Designing a minibinder against a transglutaminase-like enzyme

The target is a transglutaminase-like enzyme, a putative cysteine protease.

Target sequence: MEDLSEFLRETDCIDFSNPLLVQKADELKAASSDEVDYIERAYRFVRDEIPHSWDARLTVVSKKASDVLKNGTGICWTKSCLLAALLRANKIPGGISYQYLTRADDASDGYIIHALNTVYIDSLQKWIRLDARGNKAGVNAQFSLEKEILAFPARPEFGEKDYCDNHTDLDARLKEILNTSGNILEVRAEW

Starting binder sequence: MTAREQRLELAYAAFLRSLLEQVQAIARGRPYSSRPGAPSAPPRKPSPEQLRRAFEAAQRENRPRFEYFAALRSQVSPEARERIARRVREELGV

Here is the predicted structure of the unmutated complex.
């Protein structure tokens, strides 16, 4: 049994007390009819209204949830922090899960760490995972209570892994990469 | 222009770019990769006929995403959509 309180805590990257986070969470809450509706609205906001920096060819390095709102962009790591922050701002436990994916169709161009979210839905008494990376040609992540519909299903035949894990904060190694990078388009991480 | 409008224009441009990159890949008989590290710059322009066939194929392939694209497109003004489409087509040579 996981301790839900750890997934409600503020962290340096999941800074939901920042005024930008408070304002956005309040806007989404005001539009929402219940817990599940809030979760779906927060998910769709991050997925659809925060362009992924690589897709948008933006270089600014967002390092935490409030940066993503301020700069209007992030990558899967920091967009996951933003969704977790929006969830926790309304007392919904939210975490981060990882995949290890090839950068290309096969392993010829190495691997990268992909991040997505976990969320505990109290009314259903269960955890689900959501991937708010952002859709594009060939990527169709969706909100679903029935099954996971992620941006990238892992393909074990290419050495990809879905860790199916649940962490309370962004991995320290990823934070360090963000803190030392001057151009998000050049960011690389594998472990 | 509001911060929200700016974000939505960037999101629309990024999605449109990905669709046109897929058209380029199809037109050259190359697989399109949606993985995190793609795409790459095209080396040569396809013929008009290759582009036409590629647009049709990409349209069929992305049918499940049409509702998402349409919703995003509707949140960007017609003037911004035309400006963005012109820029991305010039950038990609399509």
């Amino acid at each position: 049994m996981e301790d839900l309180s750890e997934f409600l805590r503020e962290t340096d990257c999941i800074d939901f007390s920042n005024p930008l986070l408070v304002q956005k969470a309040d806007e989404l809450k005001a539009a929402s009819s219940d817990e599940v509706d809030y979760i779906e609205r927060a998910y769709r906001f991050v997925r659809d209204e925060i362009p992924h920096s690589w897709d948008a060819r933006l270089t600014v390095v967002s390092k935490k949830a409030s940066d993503v709102l301020k700069n209007g962009t992030g990558i899967c790591w920091t967009k996951s922090c933003l969704l977790a922050a929006l969830l926790r701002a309304n007392k919904i436990p939210g975490g981060i899960s990882y995949q290890y994916l090839t950068r290309a169709d096969d392993a010829s161009d190495g691997y990268i760490i992909h991040a997505l979210n976990t969320v505990y839905i109290d009314s259903l008494q269960k955890w689900i995972r959501l991937d708010a990376r952002g859709n594009k040609a060939g990527v169709n992540a969706q909100f679903s209570l029935e099954k996971e519909i992620l941006a990238f299903p892992a393909r074990p035949e290419f050495g990809e892994k879905d860790y199916c894990d649940n962490h309370t904060d962004l991995d320290a190694r990823l934070k360090e990469i963000l803190n030392t990078s001057g151009n998000i388009l050049e960011v690389r991480a594998e472990w | 222009m509001t911060a929200r409008e700016q974000r939505l224009e960037l999101a629309y441009a990024a999605f449109l770019r990905s669709l046109l990159e897929q058209v380029q890949a199809i037109a050259r008989g190359r697989p399109y990769s949606s993985r995190p590290g793609a795409p790459s710059a095209p080396p040569r322009k396809p013929s008009p006929e290759q582009l036409r066939r590629a647009f049709e194929a990409a349209q069929r392939e992305n049918r499940p995403r049409f509702e998402y694209f349409a919703a995003l497109r509707s949140q960007v003004s017609p003037e911004a959509r035309e400006r963005i489409a012109r820029r991305v087509r010039e950038e990609l040579g399509v």

Every structure and binding outcome here is a computed prediction, not a measurement.

1. Q: What happens if the binder takes P to G at loop position 39 and Y to R at position 68 in helix 3? A: Predicted binding is greatly reduced, and the starting design remains the incumbent. P39 only grazes target R57, while Y68 rests against target R47, D48 and N135. The mutant cannot be placed reliably; a floppier loop or repulsion from target R47 might contribute.

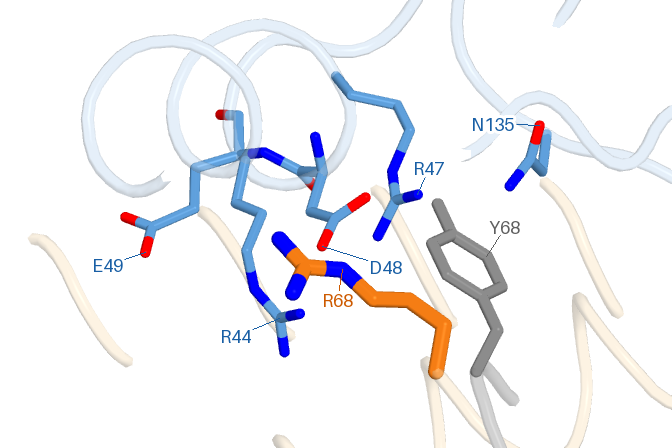
Y to R at position 68, overlaid on the earlier pose, with the old side chain gray, the new orange, and target residues including R47, D48 and N135 blue. These views use one predicted model apiece and draw its polar contacts as dashes; the text follows the consensus of the predictions, so the two can differ.

2. Q: What about A to I at position 58 in helix 2, with S to G at position 74 in helix 3? A: The pair is computed to be favorable and is carried forward. Neither position contacts the target steadily, before or after, so the effect is presumably indirect. Elsewhere, binder R35 gains hydrogen bonds to target T102.

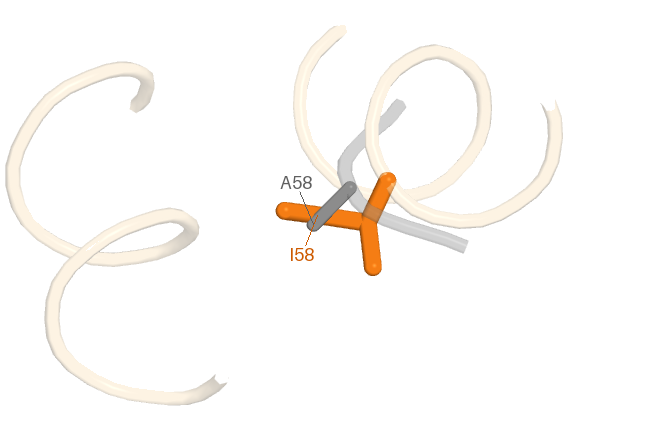
A to I at position 58, with no target residue near enough to draw.

3. Q: How does R to Q at both position 28 in helix 1 and position 65 in helix 3 fare? A: The modelled interface improves, making this the incumbent. Position 28 has no steady contact either way. Q65 loses arginine's hydrogen bond to the target K136 backbone but still engages target V139 and N140. Less positive charge may help, though neither substitution can be credited alone.

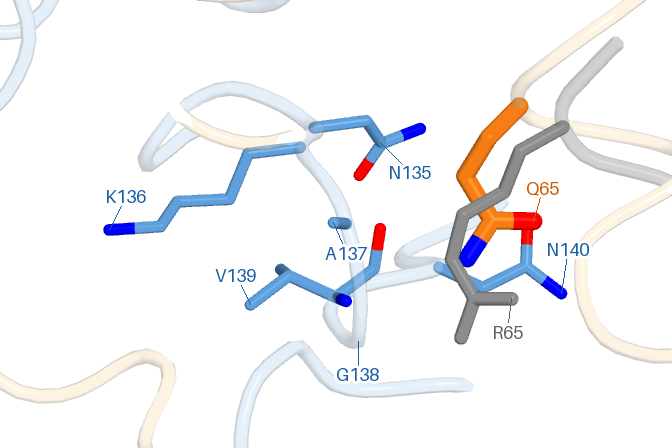
R to Q at position 65, beside target K136, V139 and N140.

4. Q: Suppose R to L at position 7 in helix 1 accompanies Y to R at position 68? A: This is a far poorer predicted binder, with no dependable pose. The substitutions remove R7, which forms a salt bridge with target E49, and Y68, which hydrogen-bonds to the target D48 backbone. Either loss could matter.

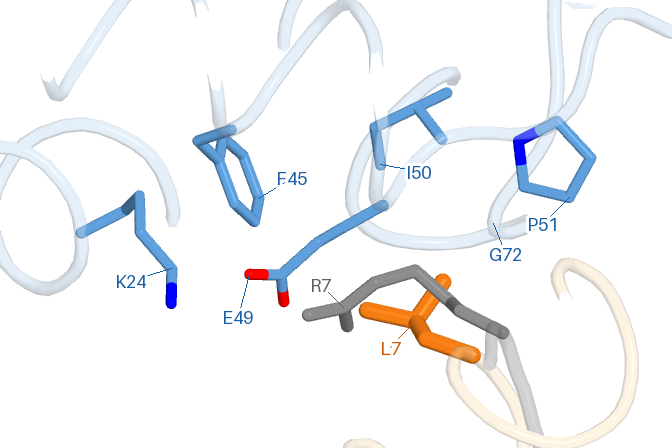
R to L at position 7, near target F45, E49 and G72.

5. Q: What follows from F to H at position 15 in helix 1 and Q to R at position 65? A: The mutant is expected to be a much weaker binder, and its placement is uncertain. F15 lies against target N135 and K136, which the more polar histidine may cover less well. Earlier incumbents accommodate R65, so suspicion falls on position 15, without proof.

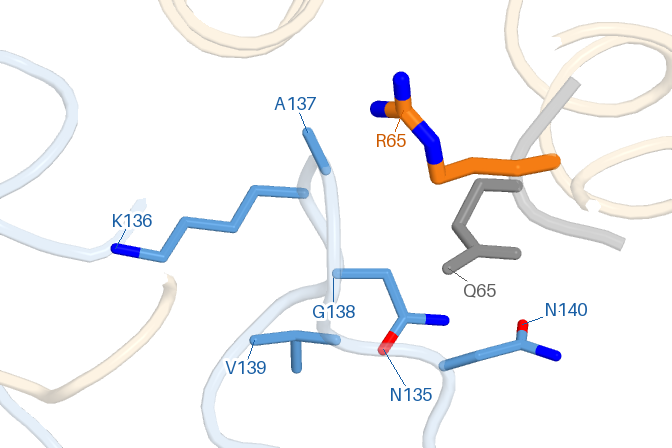
Q to R at position 65, with target N135 through N140.

6. Q: And R to L at position 7 with F to L at position 15? A: The modelled interface deteriorates sharply. L7 still touches target G72 but loses F45 and the salt bridge and hydrogen bond to E49. L15 keeps target K136 but loses N135. Leucine apparently cannot replace arginine's charged reach, phenylalanine's broad ring, or both.

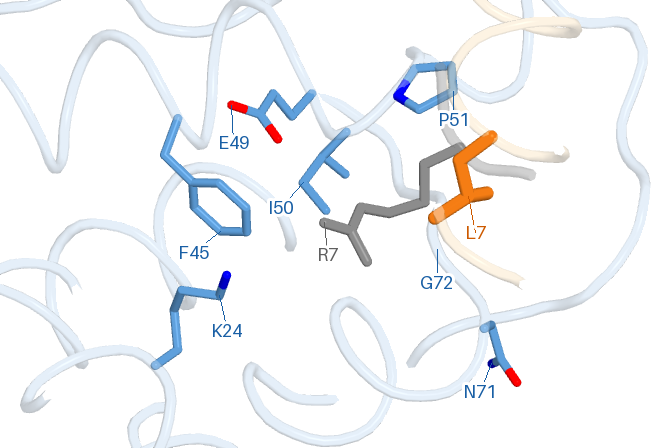
R to L at position 7, alongside target F45, E49 and G72.

7. Q: What do A to E at position 14 and R to E at position 17 do in helix 1? A: They are computed to be strongly unfavorable, leaving no trustworthy pose. R17 lies against target R57, so reversing its charge looks attractive. However, A14 nestles against target D55 and A56, where glutamate could bring crowding and repulsion.

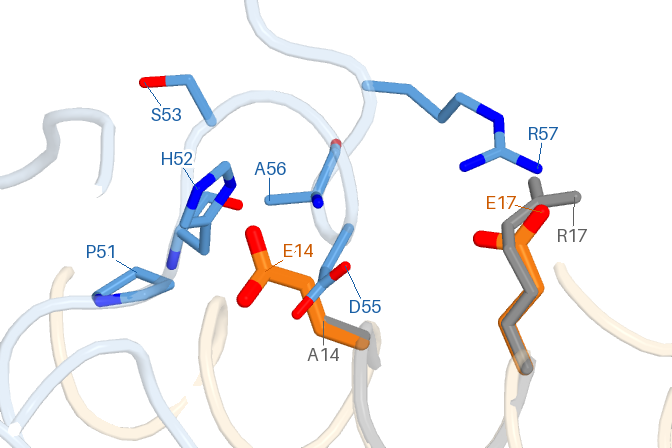
A to E at position 14 and R to E at position 17, overlaid on the earlier pose near target D55, A56 and R57.

8. Q: How does the loop respond to P to Y at position 31 and Y to W at position 32? A: Predicted binding is reduced. Y31 makes fuller contact with target D105 than proline does. W32 still meets target A137 but loses the hydrogen bond to its backbone, suggesting that added bulk does not make up for tyrosine's hydroxyl.

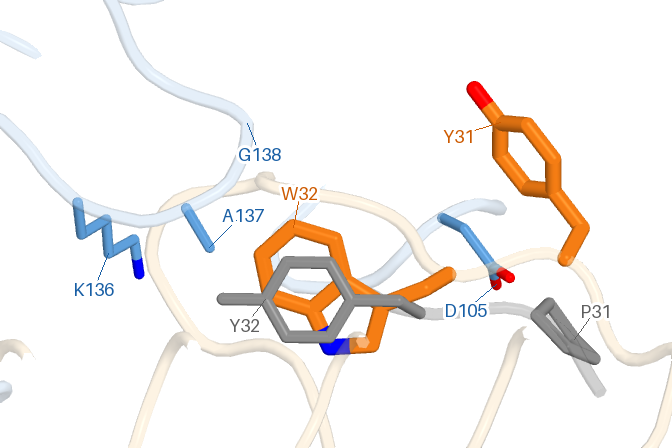
P to Y at position 31 and Y to W at position 32, near target D105 and A137.

9. Q: What of S to R at position 18 in helix 1, with Q to N at position 65? A: The result is a much poorer predicted binder. R18 gains a salt bridge to target D55, but sits near the positive K136 and loses serine's hydrogen bond to the A137 backbone. The shorter N65 hydrogen-bonds to the target backbone yet no longer rests on N140. Binder Y32 also loses target A137, hinting at wider disruption.

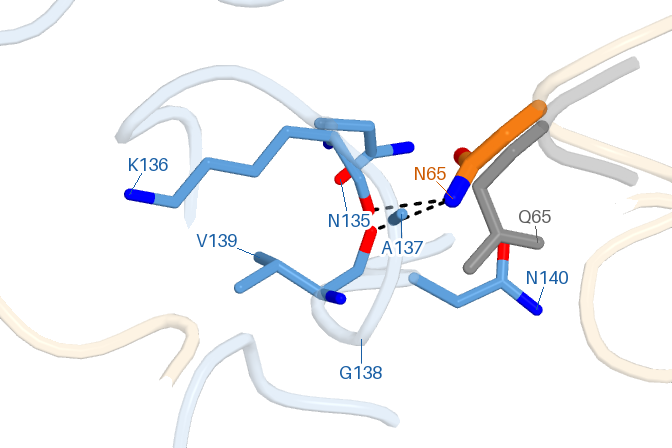
Q to N at position 65, beside target K136, V139 and N140.

10. Q: Do L to I at position 19 in helix 1 and R to K at loop position 35 matter? A: The pair is computed to be unfavorable. Position 19 skims target A137 either way, and K35 retains arginine's contacts, including hydrogen bonds to target T102 and a salt bridge to E160. These contacts leave the decline unexplained.

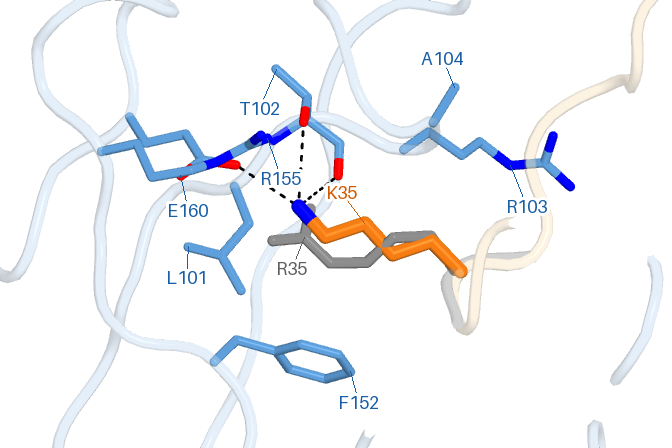
R to K at position 35, among target T102, F152, R155 and E160.

11. Q: What if helix 1 takes R to L at position 4 and E to D at position 21? A: Predicted binding is greatly reduced. R4 bridges to target E49 and E21 to target R57, and neither salt bridge survives. Leucine has no charge, and aspartate is probably too short.

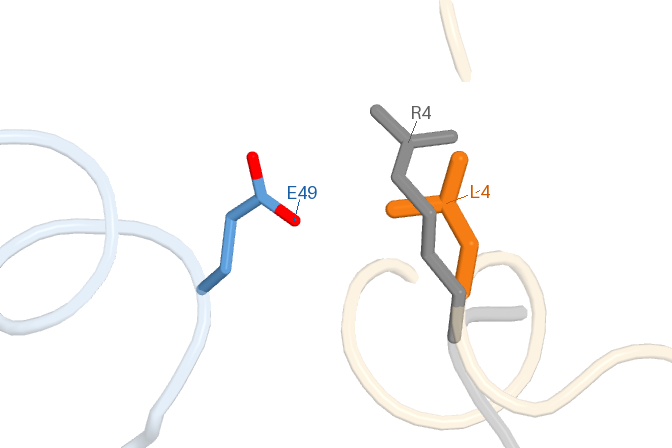
R to L at position 4, with target E49.

12. Q: Where do A to K at position 11 in helix 1 and G to R at loop position 37 lead? A: The modelled interface deteriorates greatly. K11 presses on target P51, which alanine only brushes, while R37 trades glycine's backbone hydrogen bond with target R103 for a salt bridge to D109. The binder shifts, perhaps to fit the longer side chains, and its R4 loses the bridge to target E49.

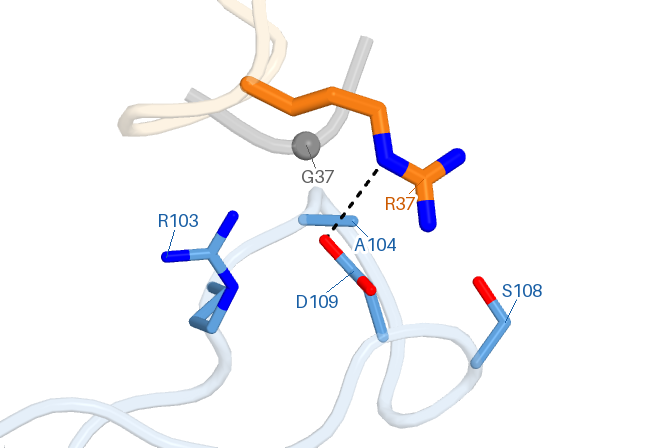
G to R at position 37, near target R103 and D109.

13. Q: How about L to R at position 8 in helix 1 and S to N at loop position 33? A: This mutant is expected to be a weaker binder. N33 adds contacts with target A104 and D105, but R8 loses leucine's contact with target E49, and binder R4 loses its salt bridge there. The losses around E49 may outweigh the loop's gains.

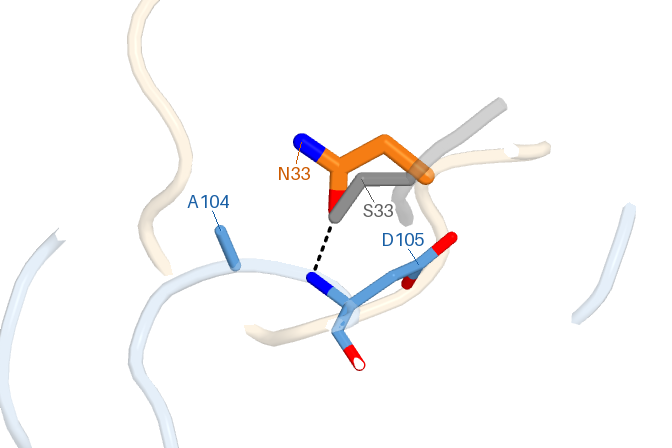
S to N at position 33, beside target A104 and D105.

14. Q: What comes of Q to E at both position 6 and position 22 in helix 1? A: Predicted binding is improved, and the mutant becomes the incumbent. Position 6 still lacks a steady partner, and position 22 still rests on target A137. Elsewhere, binder Q65 gains a hydrogen bond to the target K136 backbone, while other contacts come and go. Altered charge may help, but the contacts offer no clear cause.

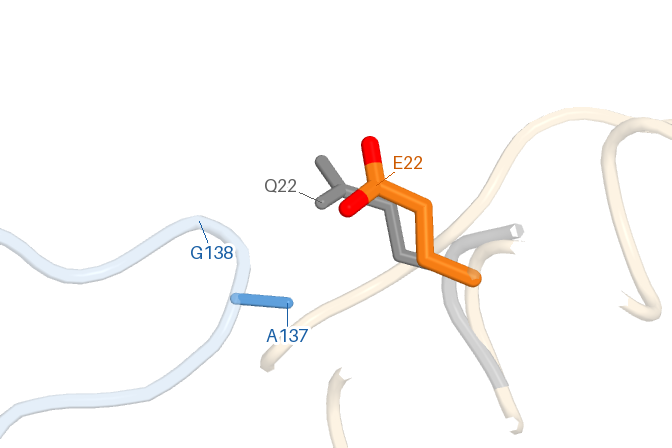
Q to E at position 22, next to target A137 and G138.

15. Q: What is the effect of S to Q at position 18 with G to Y at position 37? A: It is computed to be highly unfavorable. Q18 hydrogen-bonds to target D55 instead of the A137 backbone, and Y37 loses the backbone bond with target R103. Binder R7 also loses its bridge to target E49. As in mutant 9, a longer residue at position 18 may fit poorly.

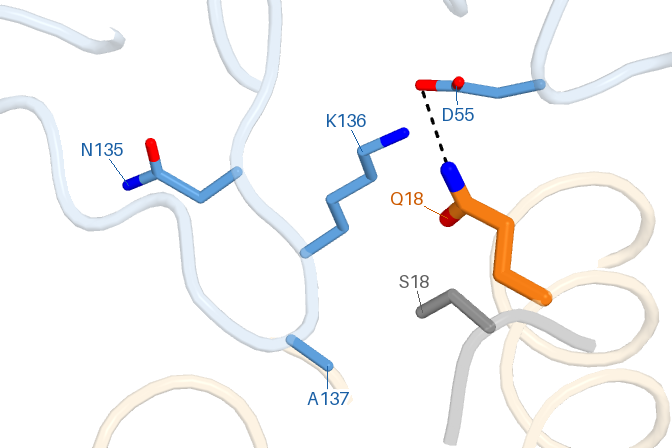
S to Q at position 18, near target D55, K136 and A137.

16. Q: What about L to Y at position 8 and Y to V at position 32? A: This is a far poorer predicted binder. Y8 keeps contact with target E49 and adds a hydrogen bond, but V32 gives up both packing and hydrogen bonding at target A137. Together with mutant 8, this suggests that tyrosine suits position 32.

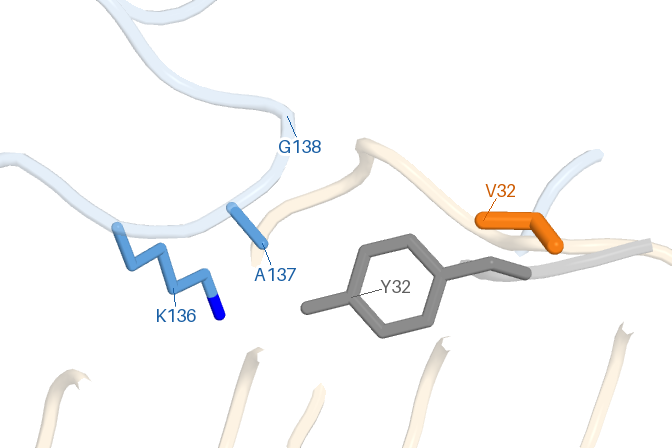
Y to V at position 32, with target K136, A137 and G138.

17. Q: How do P to W at position 36 and G to Y at position 37 fare in the loop? A: Predicted binding is essentially unchanged, so the incumbent stays. Where proline meets only target W54, W36 also reaches L101, R103, I112 and F152. Y37 here preserves the backbone bond with target R103 and touches A104 and D109. More contact evidently need not improve the prediction.

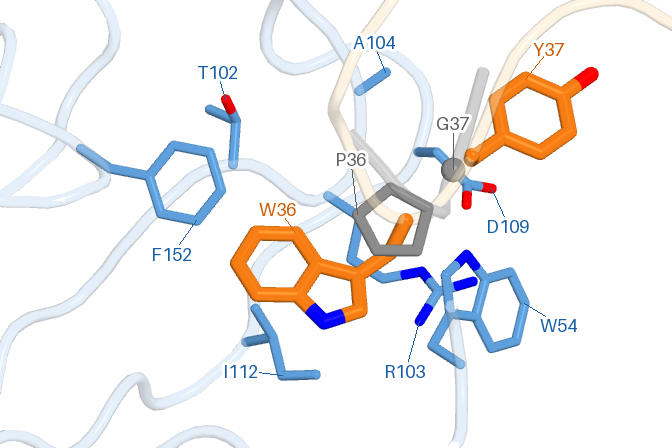
P to W at position 36 and G to Y at position 37, among target W54, R103, D109 and F152.

The best design is mutant 14, a far better predicted binder than the start, with a confidently modelled interface. It carries Q to E at positions 6 and 22, R to Q at positions 28 and 65, A to I at position 58, and S to G at position 74.

Final sequence: MTAREERLELAYAAFLRSLLEEVQAIAQGRPYSSRPGAPSAPPRKPSPEQLRRAFEAIQRENRPQFEYFAALRGQVSPEARERIARRVREELGV

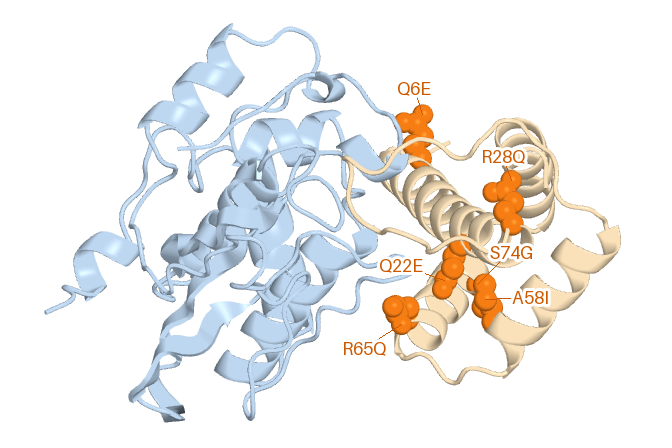
The final complex, with the target pale blue, the binder pale orange, and side chains that differ from the start as orange spheres.

What does this target want from a binder? Because substitutions come in pairs, each preference is an inference. Along helix 1, the predictions favor arginines at positions 4 and 7 for target E49, a glutamate at 21 to reach target R57, and phenylalanine at 15 against target N135 and K136. They favor small residues where the helix lies close: alanine at 11 and 14, and serine at 18 to hydrogen-bond to the target A137 backbone.

In the binder's loop, they favor tyrosine at 32 for target A137, arginine at 35 for target T102 and E160, and a backbone hydrogen bond from position 37 to target R103, which does not strictly require glycine. In helix 3, they favor glutamine at 65 beside target V139 and N140, and tyrosine at 68 against target D48.

The predictions argue against removing the existing salt bridges, putting arginine at 68, or trading hydrogen bonds to the target backbone for new side-chain contacts. The computed gains all come from substitutions that lie away from the target or largely preserve the contacts already in place.